# Editing a minibinder against a DnaA N-terminal domain-containing protein

The target is a DnaA N-terminal domain-containing protein from unclassified Acidobacteriota.

Target sequence: MPAAPLYAILNSEAGGAEPSNRAMTIWDQVLDALRPKMPAEDFRRWFGATAHASDSGDQITVWVPTESIRRHIVLHYGDAIDRALAALGRQNTLVRLIVGGGDEDDEEE

Starting binder: GPLLRLSPEGVQAVKSMVRDYGYYMDDEAEAGELRRIAQELLSAPARSPEELRAKAQRLADFFERYRDYFLRRAQ

Predicted complex (target, then binder):
């Protein structure tokens, strides 16, 4: 086995810049629908560090950085996310927010 | 007969309940069961009104078992 799933750093969804040339994930489309509905600082604070993790058709999984952000999104933006999904034809899809994810280029002590 | 699905309002109600209930759940197995029951209701069409009601009843039963518990914890 390679020394770590570090191709995830380069080749996975996070690695290749080529896979993201124009391809928007469903989460990107939800974020675009939400952005004009709130102040820019709020959008950056609550959604700026979220990332698409997967989309099975029945469920979308999204990485969020902290439990506090997950709770805030669920409590205050859950209806807005569901409305955005309905407008995108995904009304039957559940959203799962999980804490963690993102790339590991942070070598902080 | 024709295949049946929840109305748009029913879909939104189910999604809201799953989201709000999952906020209070810290047991991954229970959260997974809730999502499975909900996805069965949301994604698979029913062959009769009785089948659709049975799927909805399983979700309602799940929430009734935990309703009083969660209301008390919300205080």

All structures and binding effects here are computed estimates that experiments would have to confirm.

## Gln12 to Tyr and Leu42 to Tyr

This variant scores below the starting binder, which remains the parent sequence. Gln12, on the binder's first helix, hydrogen-bonds to target Asp82, while Leu42, on the second, rests against target Leu94. With both tyrosines, no reliable binding arrangement emerges. Either ring may be too bulky.

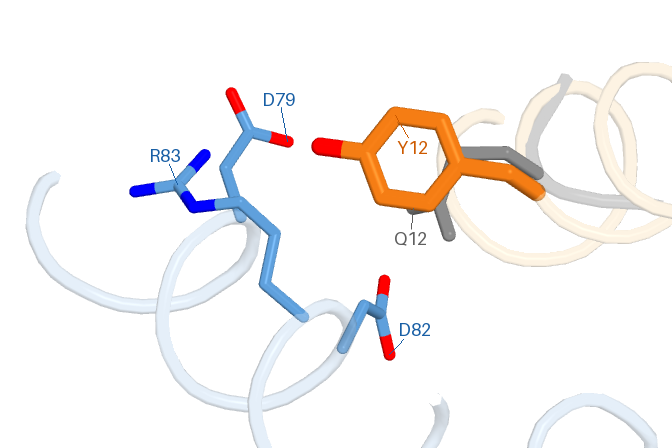
Gln12 to Tyr, overlaid on the earlier pose near target Asp79, Asp82 and Arg83, with the old side chain gray, the new one orange and target residues blue. Throughout, dashed lines are the polar contacts of just the one model drawn; a bond that most other predictions lack is treated as absent in the text.

## Ser16 to Arg, Arg35 to Phe and Gln39 to Arg

Predicted affinity is much higher, and this becomes the parent sequence. On the first helix, Arg16 forms a salt bridge with target Asp79, which serine only grazed. On the second, Phe35 lies against target Arg96, removing a positive charge from its vicinity, and Arg39 reaches target Asp58 and Gln59, whereas glutamine touched Leu94. All three make chemical sense, but their contributions cannot be separated.

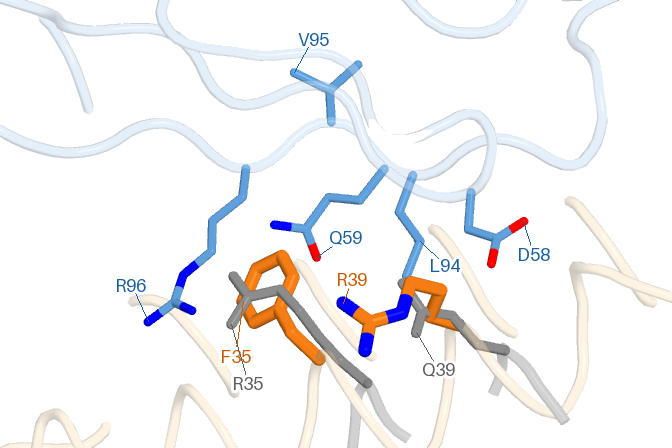
Arg35 to Phe and Gln39 to Arg, with target Asp58, Gln59, Leu94 and Arg96.

## Gly1 to Ser, Phe35 to Arg and Arg73 to Lys

The variant is predicted to bind worse and is set aside. Binder positions 1 and 73 make no lasting target contact. The restored Arg35 hydrogen-bonds to the backbone of target Val95 but brings its charge close to Arg96, so repulsion is the likeliest cost.

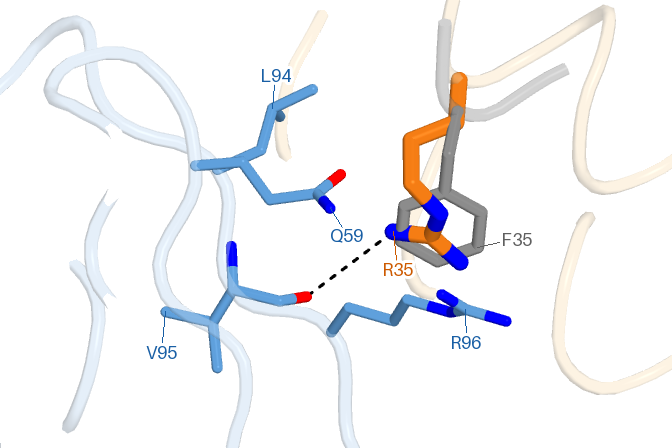
Phe35 to Arg, with target Val95 and Arg96.

## Ala31 to Met and Leu42 to Lys

These second-helix edits score far below the parent sequence and are dropped. Ala31 only brushes target Arg96, and Leu42 makes a hydrophobic contact with Leu94. The variant cannot be placed with confidence, perhaps because lysine puts a charge against that leucine, though methionine could also crowd the interface.

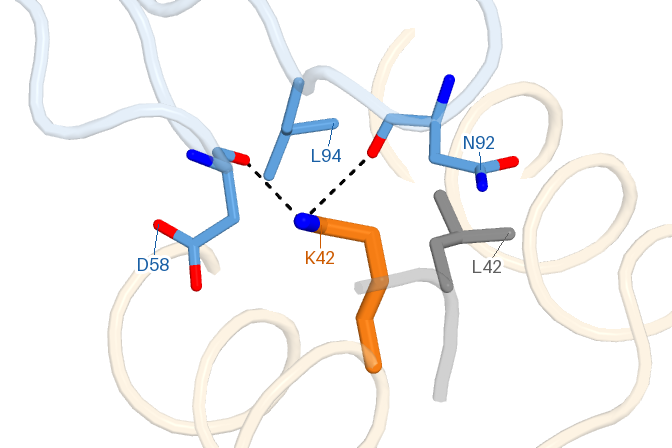
Leu42 to Lys, with target Asp58, Asn92 and Leu94.

## Tyr21 to His and Lys55 to His

This pair scores above the parent sequence and is kept. Neither position, on the binder's first and third helices respectively, holds a target contact before or after, so the contacts do not explain the gain.

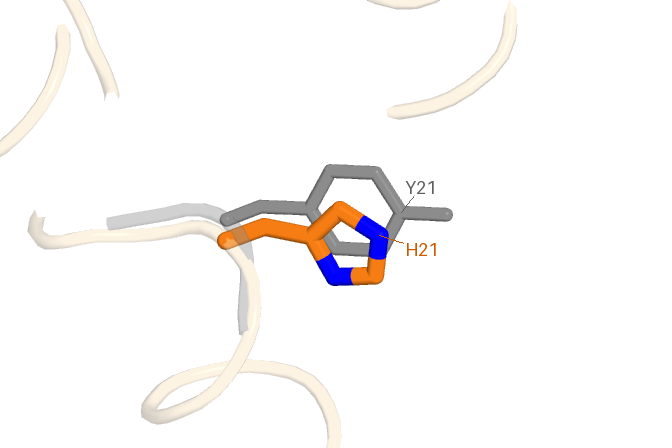
Tyr21 to His, with no target residue close enough to draw.

## Asp20 to Ile and Tyr24 to Leu

Predicted affinity is higher, and both first-helix edits carry forward. Ile20 skims target Val74 and Leu75, a hydrophobic surface that plausibly suits it better than aspartate, which made no stable contact. Leu24 gives up the tyrosine's contact with target Arg71. Binder Lys15 and Val18 now meet target Leu94, while Tyr23 leaves Val95 and Leu97, suggesting that the helix settles differently.

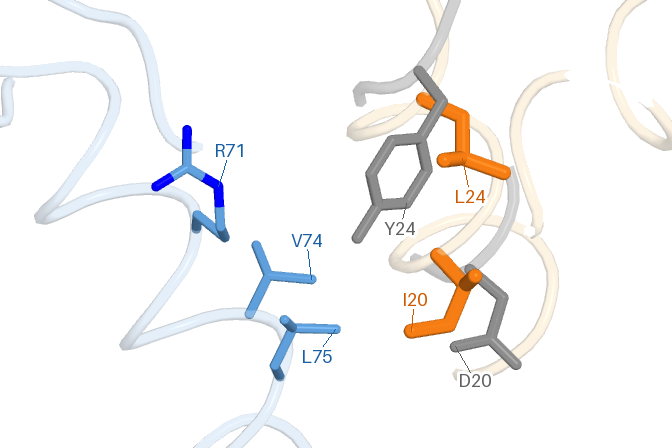
Tyr24 to Leu and Asp20 to Ile, with target Arg71, Val74 and Leu75.

## Val18 to Glu and Glu28 to Asp

The variant is predicted to bind much worse, so the parent sequence stands. Val18, on the first helix, sits against target Leu94, and Glu28, on the second, forms salt bridges with target Arg70 and Arg96. No dependable pose survives the edits. Glutamate may be a poor neighbour for leucine, and the shorter aspartate may not reach the arginines.

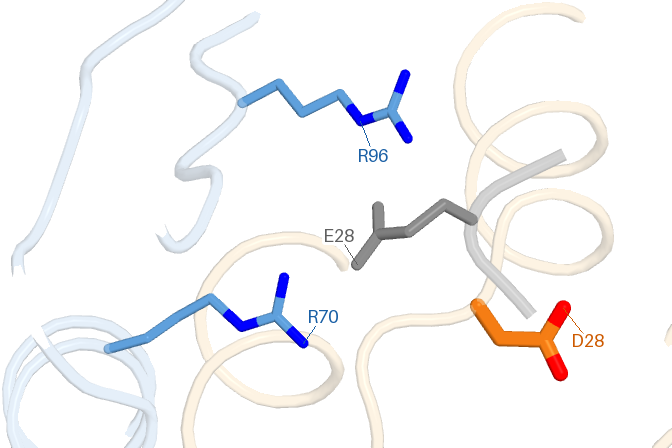
Glu28 to Asp, overlaid on the earlier pose, with target Arg70 and Arg96.

## Arg5 to Lys and Phe35 to Glu

Predicted affinity is far lower, and neither edit is kept. Binder loop position 5 loses only a glancing contact with target Asn92. Glu35 gains a salt bridge with target Arg96 but gives up the ring's contact with Leu94, and binder Glu28 loses its backbone hydrogen bond to Arg96. Since arginine also fares poorly at 35, the site seems to favor hydrophobic packing over either charge.

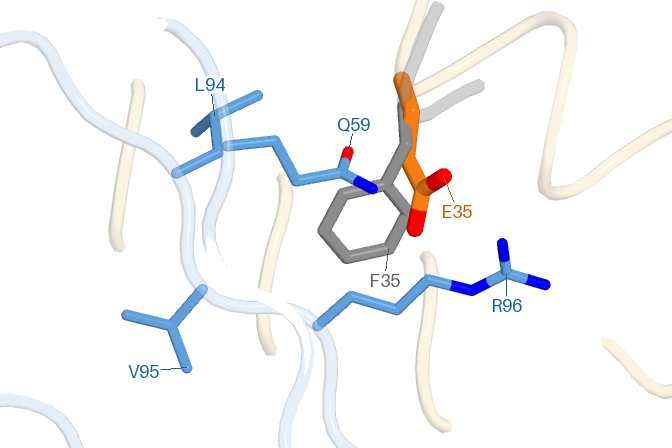
Phe35 to Glu, with target Leu94 and Arg96.

## Phe35 to Tyr and Arg39 to Phe

This variant scores below the parent sequence and is discarded. Tyr35 preserves the ring's contacts with target Leu94 and Arg96. Phe39 still touches target Asp58, but cannot make arginine's salt bridge to it or hydrogen bond to Gln59. That is the more obvious loss, although binder Glu28 also lets go of Arg96.

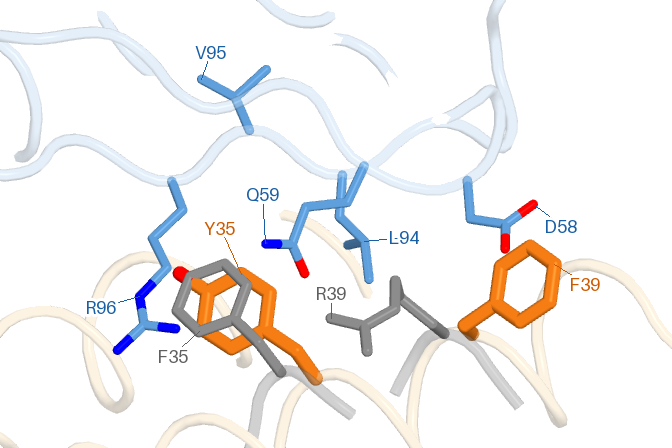
Phe35 to Tyr and Arg39 to Phe, with target Asp58, Gln59, Leu94 and Arg96.

## Arg19 to Asn and Arg39 to Gln

Predicted affinity falls far below that of the parent sequence, which is retained. Arg19, on the first helix, lies along target Val74 and Gly78, hydrogen-bonds to the Gly78 backbone and pairs with Asp79 and Asp82. The short, neutral asparagine hardly reaches the target. Gln39 keeps only a simple contact with target Asp58, so both acidic patches lose an arginine partner.

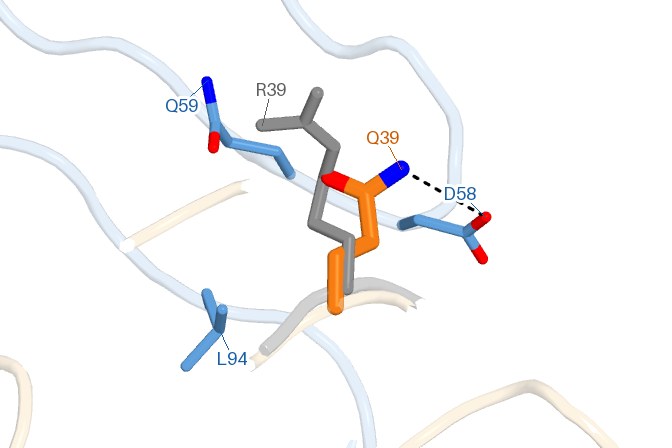
Arg39 to Gln, with target Asp58, Gln59 and Leu94.

## Tyr23 to Ser and Glu28 to Leu

The pair is predicted to bind worse and goes no further. Ser23 still touches target Val74 and adds a backbone hydrogen bond with Arg70, but loses the tyrosine's packing and hydrogen bond with Arg71. Leu28 abandons the salt bridges to target Arg70 and Arg96. Binder Asp26 also ends up near target Glu67, a possible repulsion.

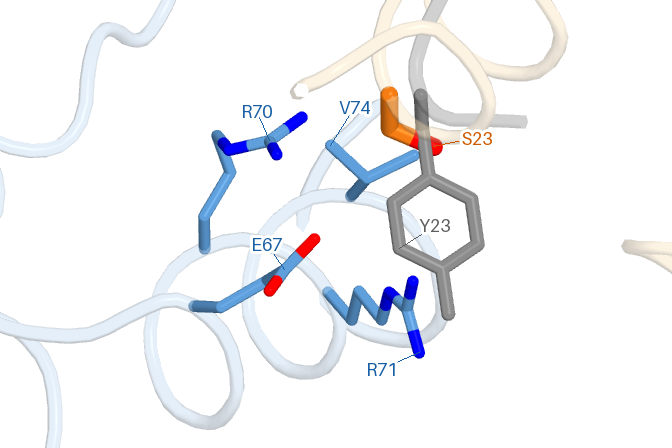
Tyr23 to Ser, with target Glu67, Arg70, Arg71 and Val74.

## Arg16 to Leu and Arg19 to Met

This variant scores well below the parent sequence and is not adopted. Both new side chains find the target, Leu16 at Gly78 and Asp79 and Met19 at Val74 and Val95, but the arginines' salt bridges vanish. Hydrophobic contact apparently cannot replace charge pairing beside target Asp79 and Asp82.

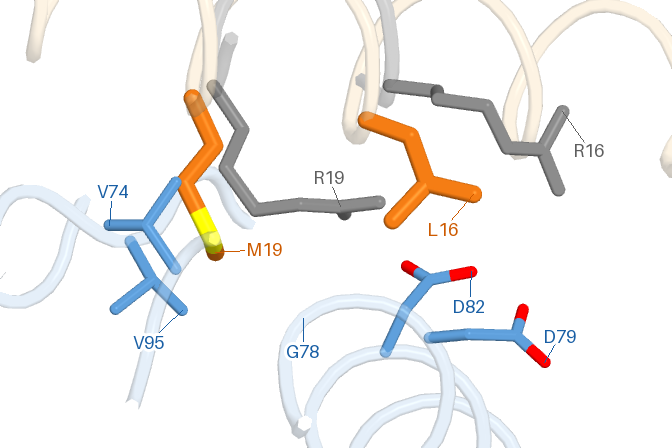
Arg19 to Met and Arg16 to Leu, with target Val74, Gly78, Asp79, Asp82 and Val95.

## Arg19 to Tyr and Glu28 to Tyr

Predicted affinity is much lower, leaving the parent sequence unchanged. Tyr19 hydrogen-bonds to target Asp82 and the Val95 backbone and touches Leu94, while Tyr28 rests on target Arg96 and Ile98. These contacts probably fail to repay the salt bridges lost at both positions.

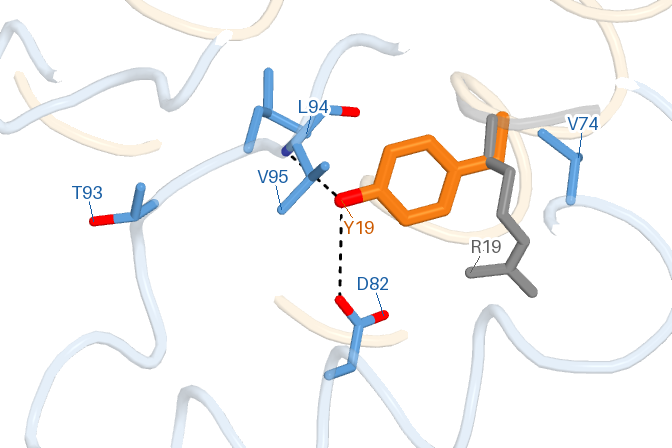
Arg19 to Tyr, with the old binder overlaid on the new pose, near target Asp82, Leu94 and Val95.

## Arg39 to Trp and Ser43 to Ala

These second-helix edits are predicted to bind far worse and are left behind. Position 43 is marginal to the interface with either side chain. Trp39 touches target Asp58 but loses the salt bridge and the contacts with Gln59 and Leu94. As with phenylalanine and glutamine, a neutral residue seems a poor substitute here.

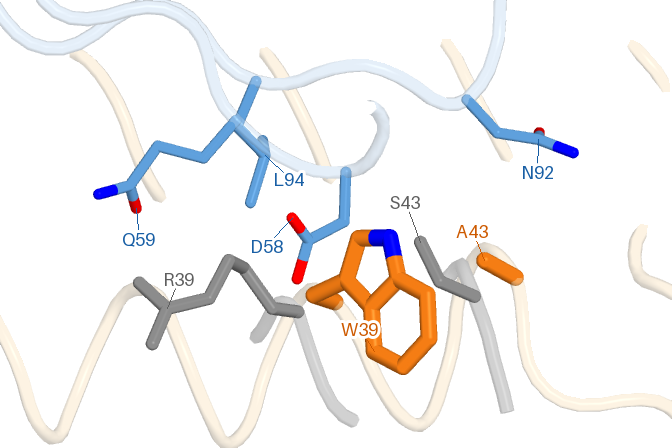
Arg39 to Trp and Ser43 to Ala, with target Asp58, Gln59, Asn92 and Leu94.

## Val11 to Gly and Glu28 to Tyr

The variant scores far below the parent sequence and is rejected. Gly11 removes valine's contact with the target loop at Gln91 and Asn92, and may loosen the first helix. Tyr28 again trades salt bridges for contact with target Arg96 and Ile98. Either edit could be responsible.

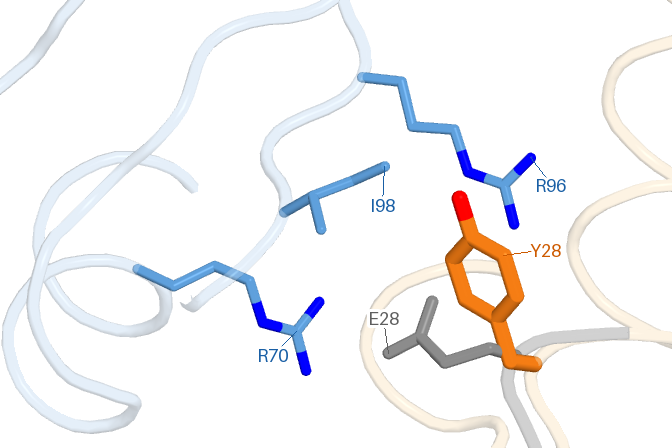
Glu28 to Tyr, with target Arg70, Arg96 and Ile98.

## Glu30 to Asp and Ala38 to Gly

This variant is predicted to bind better and becomes the parent sequence. Both positions are on the second helix: 30 stays clear of the target, and 38 only grazes target Leu94 before and after. The contacts offer no explanation for the improvement.

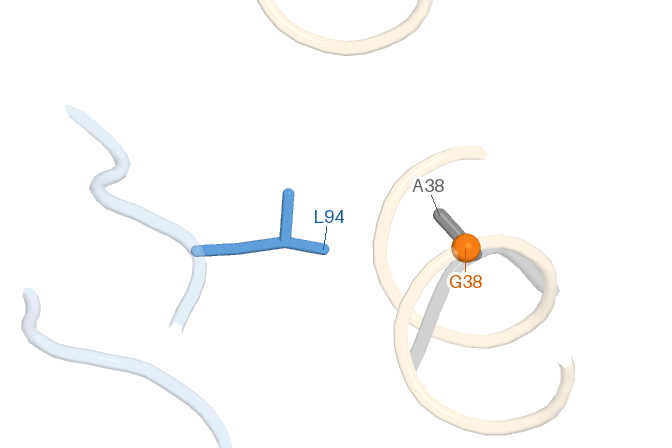
Ala38 to Gly, with target Leu94.

## What the target wants from a binder

That last variant is the best overall, with a confidently modelled interface and much higher predicted affinity than the starting binder.

Final binder: GPLLRLSPEGVQAVKRMVRIHGYLMDDEADAGELFRIGRELLSAPARSPEELRAHAQRLADFFERYRDYFLRRAQ

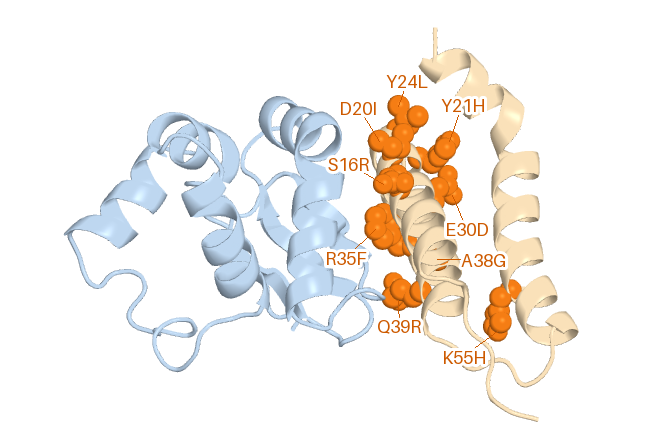
The final complex, with the target pale blue, the binder pale orange and side chains that differ from the start as orange spheres.

The predictions favor positive charge on the binder's first helix, where Lys15, Arg16 and Arg19 meet target Asp79 and Asp82. They also favor Arg39 beside target Asp58 and Gln59, and Glu28 near Arg70 and Arg96, although the final model shows no salt bridge from either binder residue.

Around target Leu94, they favor hydrophobic side chains: Val18, Leu42 and Phe35, whose ring also lies against Arg96. At the edges, binder Val11 meets target Asn92, and Tyr23 engages Arg71 and Val74.

Because edits came in groups, each preference is an inference. The predictions argue against neutral replacements at binder positions 19, 28 and 39, against charges at 18, 35 and 42, and against shrinking Val11 or Tyr23.